# Redesigning a minibinder against a yeast GAF domain protein

The target is a GAF domain-containing protein from Saccharomycetales.

Target sequence: MGYHANLADFSDVDDRKEEALKMLLENYKALTIDQNNWVCNLSNASSLIWHCYRSLSIDINWAGFYFVNDDKKELLLGPFQGKVACQTIPFGKGICGVAAATQETQLVEDVDKAPHHIACDGDTKSEIVVPIVNNGTKRTLAVIDIDCRDFNAFEDLDKEYLEQLGKLIGETCIF

Starting minibinder: MRRDGTPEERAEIAIRRRPVIGGDAVVFALAKHLRRGNPKAQEILRRQAEAALLTPDELWRYIEEFVRSR

Predicted starting complex, target first:
């Protein structure tokens, strides 16, 4: 079923995507040697994510970070690529707020089916949000947020590598 | 990879992948830390060289030439 248009060499597609995600991690590592400023590192990371996905012809419309505002139990807009976004997101609200509160990656294949979705951009069809957690204190520091105009843009492979990126960010950034 | 090509060709491919996502600045940052002997940079070089079927010294020479040519 769907042999012509839907038959891709899944091995080659996964290999190409996995290579790009590995390059994303290696580029982040190189750029953060002797650099722990979170503005610098997350500005670079947002650009790396953006170009990683666009090099694969994945039509992301936003890639960036929200960081924790401890005083208010909310996320505040950090470095990003894309259009202007929501400035604050309470813990537990929206896909980003759920990721921050639960410390579990939110992999959303269709935002219209997500029970807690709050749209900052109406063009978004799918999204992945990865919490960045301080390894020592176990507190949420930030989230990685990537939106795409196509359904089902993100899968377990993305989750695996973006969680590794989140761990690296937690180890390389002073917030 | 069916045929790896010469070490020169393999290094060119490996180096060009970094600028596609991170721009030339990523290669410049890596080269800077390699010149200083930074252990994290050396580990990155070693992993990338292995993936390209090169020795670290071979890949380093091509990184140096890339930086000089820019």
């Amino acid at each position: 079923m769907g042999y012509h248009a839907n038959l891709a060499d899944f091995s080659d597609v996964d290999d190409r995507k996995e290579e790009a995600l590995k390059m994303l991690l290696e580029n982040y590592k190189a750029l953060t040697i002797d650099q722990n400023n979170w503005v610098c590192n997350l500005s670079n990371a947002s650009s790396l994510i953006w170009h990683c996905y666009r090099s694969l012809s994945i039509d992301i419309n936003w890639a960036g970070f929200y960081f924790v505002n401890d005083d208010k139990k909310e996320l505040l807009l950090g470095p990003f690529q894309g259009k202007v976004a929501c400035q604050t997101i309470p813990f537990g609200k929206g896909i980003c707020g759920v990721a921050a509160a639960t410390q579990e990656t939110q992999l959303v294949e269709d935002v219209d089916k997500a029970p807690h979705h709050i749209a900052c951009d109406g063009d978004t069809k799918s999204e992945i949000v990865v919490p960045i957690v301080n390894n020592g204190t176990k507190r949420t520091l930030a989230v990685i947020d990537i939106d795409c105009r196509d359904f089902n843009a993100f899968e377990d492979l993305d989750k695996e590598y973006l969680e590794q990126l989140g761990k690296l960010i937690g180890e390389t950034c002073i917030f | 990879m069916r045929r790896d090509g010469t070490p020169e060709e393999r290094a060119e491919i490996a180096i060009r992948r970094r600028p596609v996502i991170g721009g030339d600045a990523v290669v410049f940052a890596l080269a800077k830390h390699l010149r200083r002997g930074n252990p994290k940079a050396q580990e990155i070089l070693r992993r990338q060289a292995e993936a390209a079927l090169l020795t670290p010294d071979e890949l380093w020479r091509y990184i140096e030439e890339f930086v000089r040519s820019r």

Every structure here, and every verdict on whether a mutation helps, hurts or preserves binding, comes from computation rather than measurement.

1. The first round tries I44V in helix 3 of the binder, where the isoleucine rests against the target's K29 and A30. What does I44V do to the predicted strength of the complex? It weakens it, and the starting design remains the incumbent, the best so far. The variant cannot be placed on the target with confidence. Valine is only one carbon shorter, which suggests that this spot needs the full reach of isoleucine.

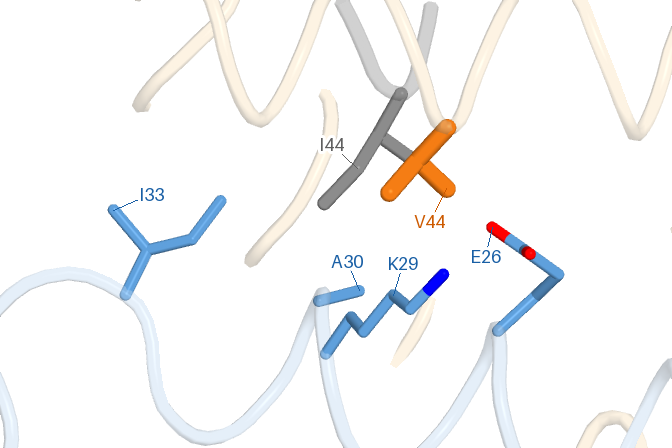
I44V beside the target's E26, K29, A30 and I33, with the old side chain in gray, the new one in orange and target residues in blue. These views use one predicted model apiece and draw its polar contacts as dashes; the text goes by what most predictions agree on, which may be fewer bonds.

2. Next comes V26I/K40G/A41G. The binder's V26, in helix 2, lies against the target's N27 and L31, while in helix 3 K40 leans on target I33 and A41 just grazes it. Is this variant predicted to be a stronger binder? No, a far weaker one, with no reliable binding position. Isoleucine may crowd a snug site, and two adjacent glycines may loosen the helix, but the effects cannot be separated.

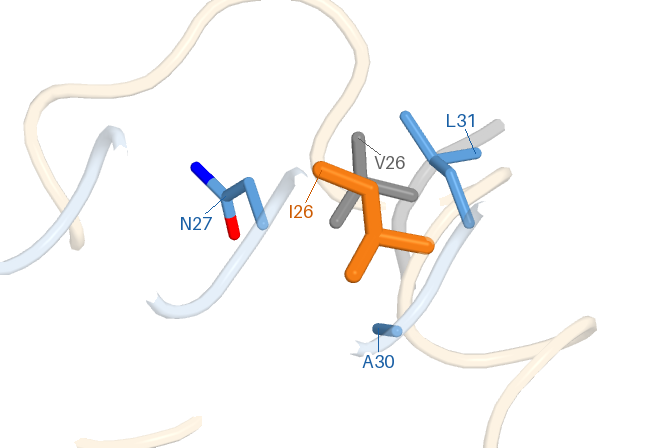
V26I with the target's N27, A30 and L31.

3. W60Q replaces a tryptophan in the binder's helix 4 that has no lasting contact with the target. Does it make this a better binder in the model? No, it's much the same, and the mutation is not kept. Glutamine stays clear of the target too, which probably explains why so big a chemical change matters so little.

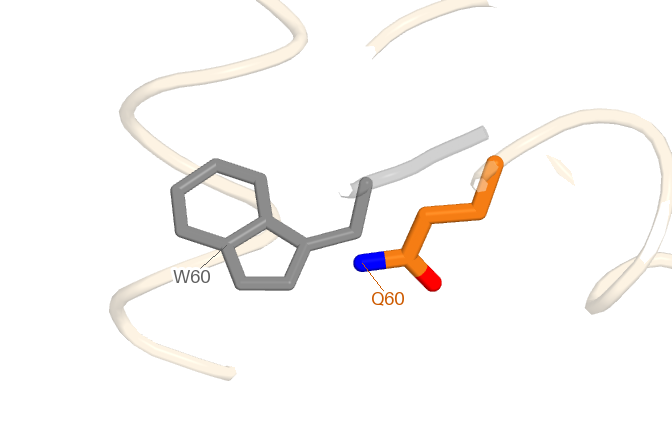
W60Q, with no target residue near enough to draw.

4. R18F changes a helix 1 arginine that lies against the target's M23 and hydrogen-bonds to its N27. Is the mutation predicted to favour binding or disfavour it? It favours it strongly, and this variant becomes the incumbent. Phenylalanine gives up the hydrogen bond but covers both M23 and E26 on the target helix. A broad, rigid ring probably buries methionine and the carbon stem of glutamate better than a flexible, charged chain does.

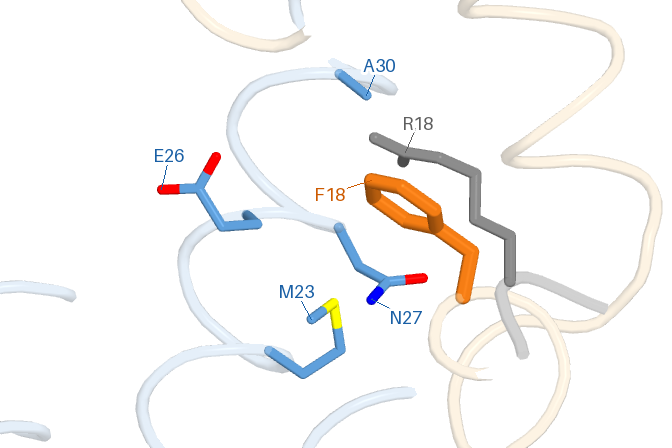
R18F with the target's M23, E26, N27 and A30.

5. H33V/N38Y/Q48H touches three parts of the binder. H33, in helix 2, sits against the target's I33 and hydrogen-bonds to its backbone. N38, in a loop, brushes target I33 and D34, and Q48, in helix 3, brushes target M23 and E26. Can the variant out-bind the incumbent in the prediction? No, it falls far short, and its placement is uncertain. Valine cannot make the histidine's hydrogen bond, a plausible cost, though either of the other mutations could contribute.

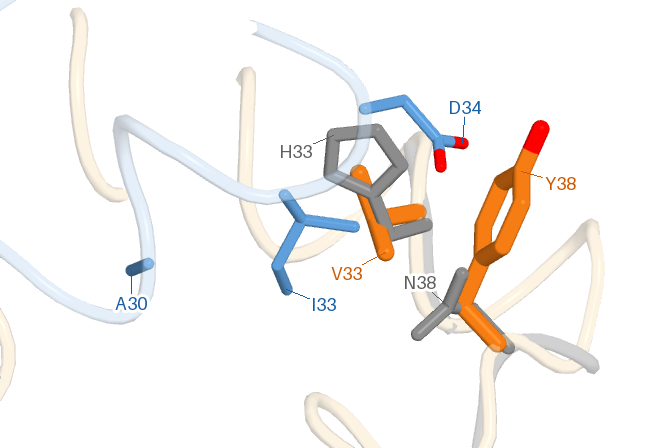
H33V and N38Y near the target's A30, I33 and D34, with the variant overlaid on the incumbent's pose.

6. In F18K/V26S/Q48H, the binder's F18 starts out on the target's M23 and E26, V26 on target N27 and L31, and Q48 at the fringe of M23 and E26. What does the trio do to the computed strength of the complex? It weakens it severely, leaving no trustworthy arrangement to inspect. Two nonpolar contact residues turn polar at once, which may strip away much of the buried surface, but no single mutation can be blamed.

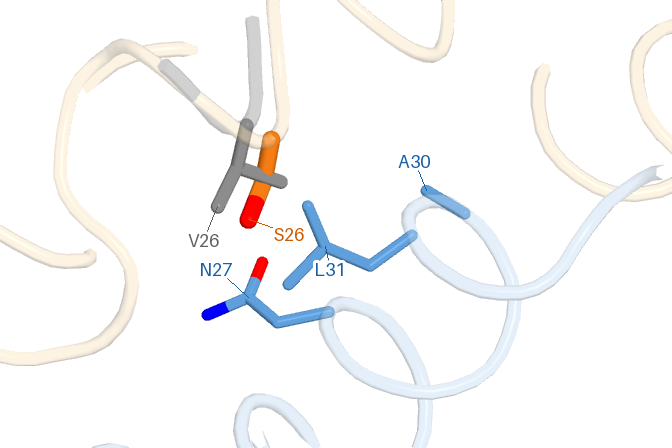
V26S with the target's N27, A30 and L31.

7. R16I/F18N/A41V alters two helix 1 residues, R16 against the target's Y3 and F18 against its M23 and E26, along with A41 at the edge of target I33. Is this variant expected to bind more strongly? No, much more weakly, and the model finds no convincing way to dock it. Losing the ring at position 18 is a reasonable suspect, though this round does not isolate it.

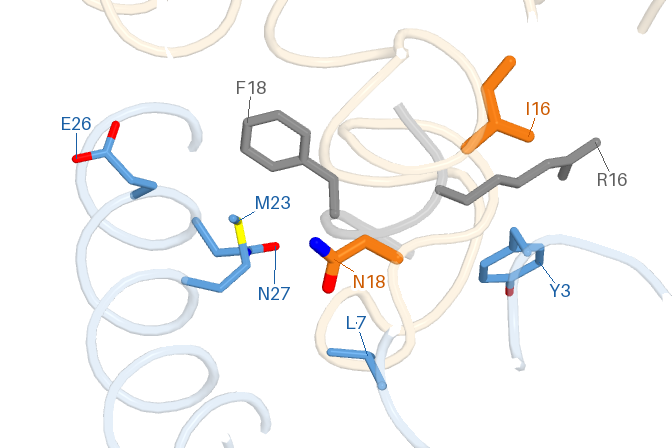
F18N and R16I near the target's Y3, L7, M23, E26 and N27, with the variant overlaid on the incumbent's pose.

8. H33L changes only the binder histidine that touches the target's I33 and hydrogen-bonds to its backbone. Does it make for a better binder, as modelled? No, a far worse one. Leucine still reaches I33, but the hydrogen bond is gone and the binder shifts. Nonpolar contact alone seems insufficient at this target loop, a reading that also fits the valine in round 5.

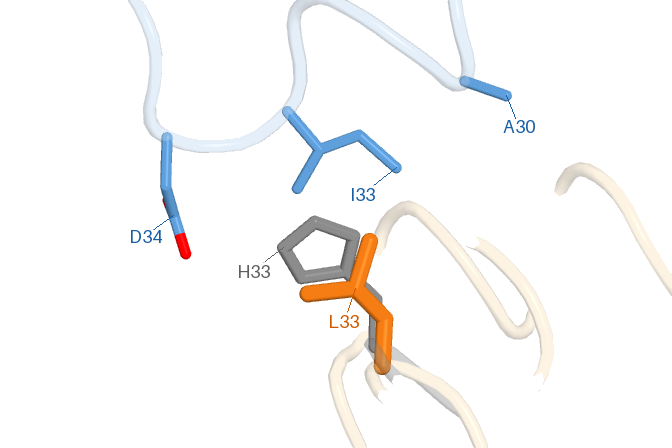
H33L with the target's A30, I33 and D34.

9. F18N now appears alone, replacing the binder's ring over target M23 and E26. Does the prediction have it favouring binding or disfavouring it? Disfavouring it, heavily. The binder moves, and the asparagine makes only glancing contact with the target's M23 and S55. A short polar side chain apparently cannot cover this patch, and that loss could by itself account for round 7.

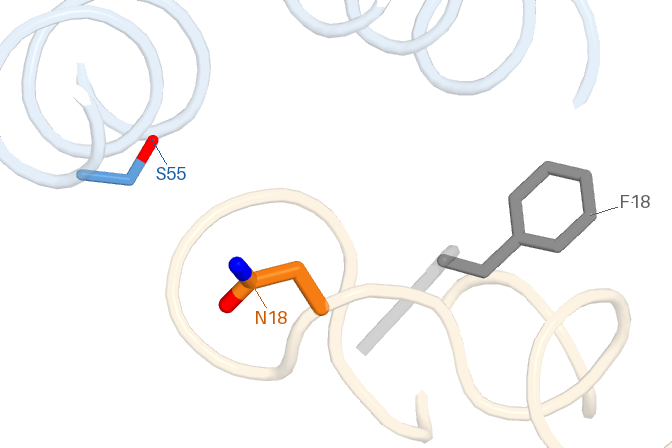
F18N near the target's S55, with the incumbent overlaid on the variant's pose.

10. F18L puts leucine in place of the same ring on the target's M23 and E26. Can this variant out-bind the incumbent in the model? No, it falls short, though by less than F18N. Leucine keeps M23 but loses E26, and the binder shifts, bringing its I21 against target H51. Being hydrophobic seems to do part of the job, with the ring's breadth supplying the rest.

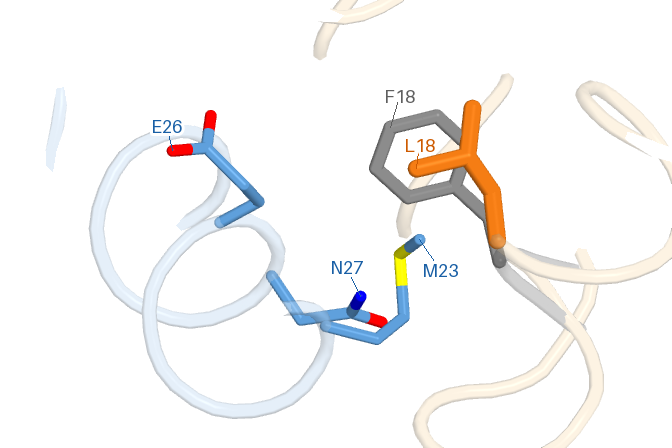
F18L with the target's M23, E26 and N27.

11. G5L adds a side chain in the loop before the binder's helix 1, where glycine makes no regular target contact. What does it do to the predicted strength of the complex? It strengthens it, and G5L joins R18F in the incumbent. The leucine settles against the target's Y3, as does the binder's E9. The likely benefit is extra buried surface on an aromatic ring near the target's N-terminus.

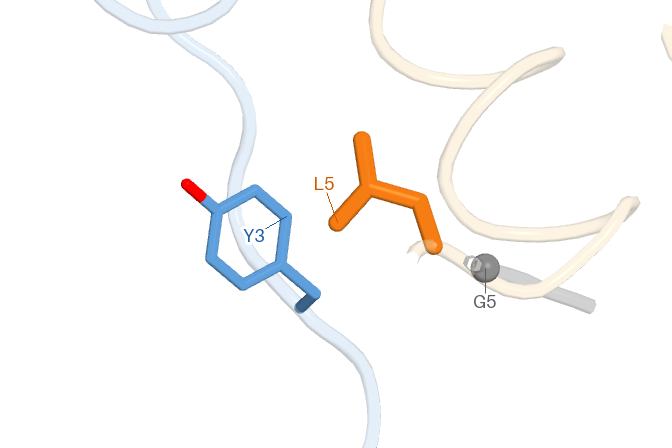
G5L with the target's Y3.

12. A11G removes a methyl group from the binder's helix 1, at a position with no consistent target contact. Is the variant a stronger binder by prediction? No, it binds about as well, so the incumbent stays. The glycine also makes no contact. The binder's I13 now meets target Y3, without any evident benefit.

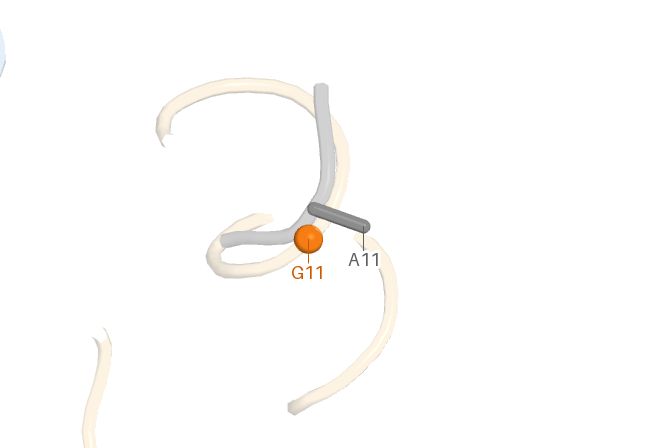
A11G, with no target residue in drawing range.

13. E9K/V26S/A41I changes the binder's E9, which touches target Y3, V26, which lies on target N27 and L31, and A41, which skims target I33. Is it predicted to make a better binder? No, a much worse one, whose position on the target is unresolved. Serine may leave L31 poorly covered, or isoleucine may be too bulky at 41, and a charge reversal further muddies the picture.

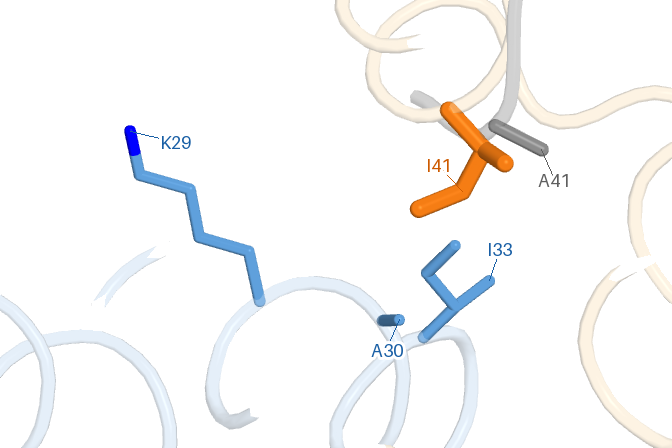
A41I near the target's K29, A30 and I33, with the variant overlaid on the incumbent's pose.

14. A41L enlarges just that helix 3 alanine, which is in faint contact with the target's I33. Does it favour or disfavour modelled binding? It disfavours it sharply, and no dependable complex emerges. The light contact may mean a tight space rather than a gap to fill. That fits the variants carrying valine or isoleucine here, while the one carrying glycine hints that smaller need not help, though all three had other mutations.

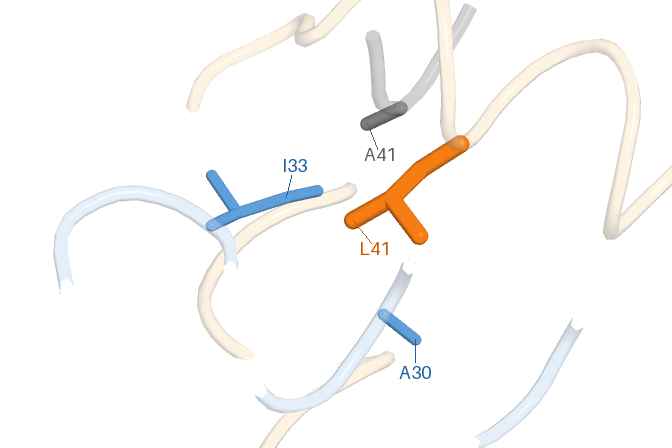
A41L with the target's A30 and I33.

15. E8R/P19V/Q42K changes two binder residues in helix 1 and one in helix 3, none in sustained contact with the target. Can the variant out-bind the incumbent, as computed? Yes, it can, and all three mutations are carried forward. The new side chains also stay off the target, but the binder's I21 gains contact with target N27, and its Q48 with target M23. Replacing a proline may let helix 1 seat better, yet the contacts offer no direct explanation and the credit belongs to the set.

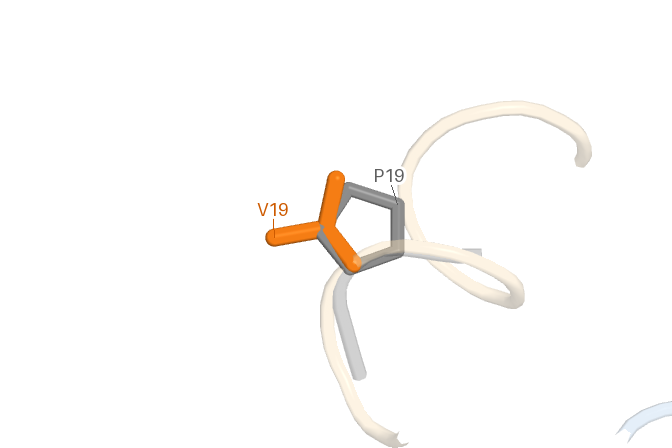
P19V, with no target residue close enough to show.

16. F18N/V20L/R47T alters three contact residues. The binder's F18 now spans target M23, E26 and N27, and its V20 touches target F10. R47, in helix 3, forms a salt bridge with target E26 while sitting near the like-charged K29. What do these mutations do to the complex's predicted strength? They weaken it, and the incumbent holds. N18 keeps M23 and makes a backbone hydrogen bond to N27, L20 meets target S55 instead of F10, and T47 hardly reaches E26. The binder's R17 also loses M23, and its I21 loses F10 and N27. Thinner packing and the missing salt bridge probably outweigh any relief from repulsion.

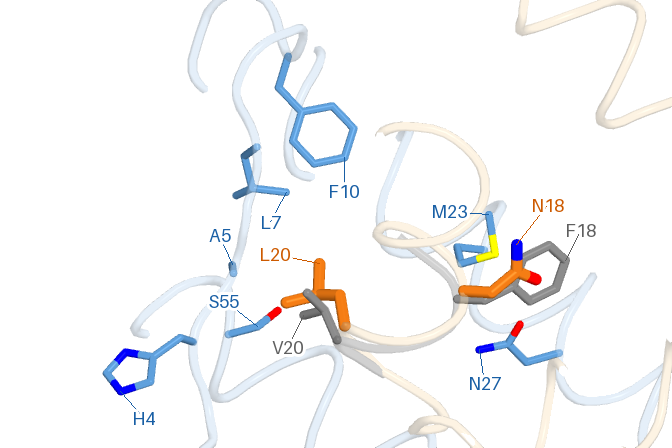
V20L and F18N with target residues including L7, F10, M23, N27 and S55.

17. I21L swaps isomers at a helix 1 position surrounded by the target's F10, A20, M23, N27, L48 and C52. Is the variant expected to be a stronger binder? No, it binds about as well, and is not adopted. Leucine keeps F10, M23 and C52 and trades the others for L24, while the binder's F66 picks up target Y3. This mostly hydrophobic pocket seems to accept either shape.

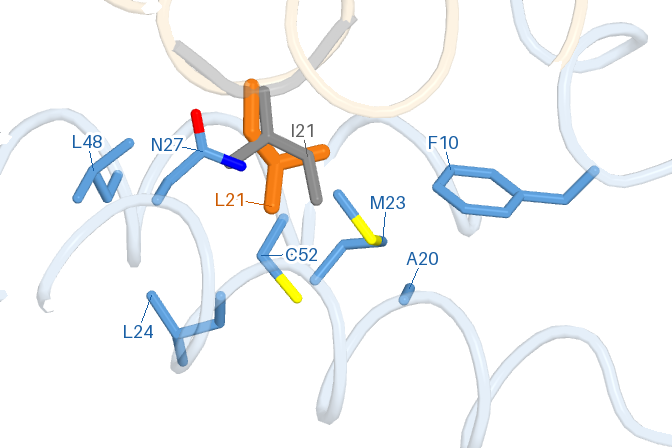
I21L with the target's F10, A20, M23, L24, N27, L48 and C52.

The best design overall is the round 15 variant, G5L/E8R/R18F/P19V/Q42K. It is predicted to bind far better than the start, and its interface is modelled with confidence.

Final minibinder: MRRDLTPRERAEIAIRRFVVIGGDAVVFALAKHLRRGNPKAKEILRRQAEAALLTPDELWRYIEEFVRSR

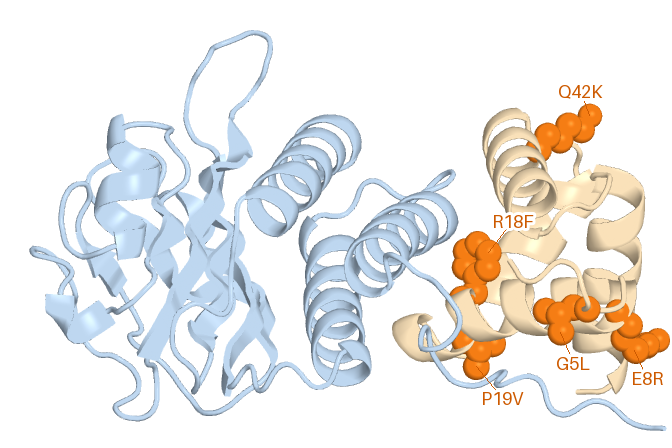
The whole final complex, with the target in pale blue, the binder in pale orange and the side chains that differ from the start as orange spheres.

So what does this target want? The predictions favour nonpolar cover along its helix from M23 to L31. That means an aromatic ring at binder position 18, where phenylalanine beats arginine, leucine and asparagine, and isoleucine or leucine at 21, reaching into the pocket by target F10, M23 and C52. Isoleucine is preferred to valine at 44, over target K29 and A30. Valine at 26 looks worth keeping against target N27 and L31, although it was only ever changed alongside other residues.

Around that core, the predictions favour histidine at binder position 33, perhaps for its hydrogen bonding, though the final model shows only side-chain packing there. They also favour leucine at 5, even though its contact with target Y3 is not among the final design's main ones. The binder's R17 and R47 form salt bridges with target D12 and E26, while R16, V20, K40 and Q48 add packing, but none of these six was tested alone. Changes off the interface can help too, as E8R/P19V/Q42K does together. The modelled results argue against a short polar residue at 18, a purely aliphatic one at 33, trimming 44, and adding bulk at 41.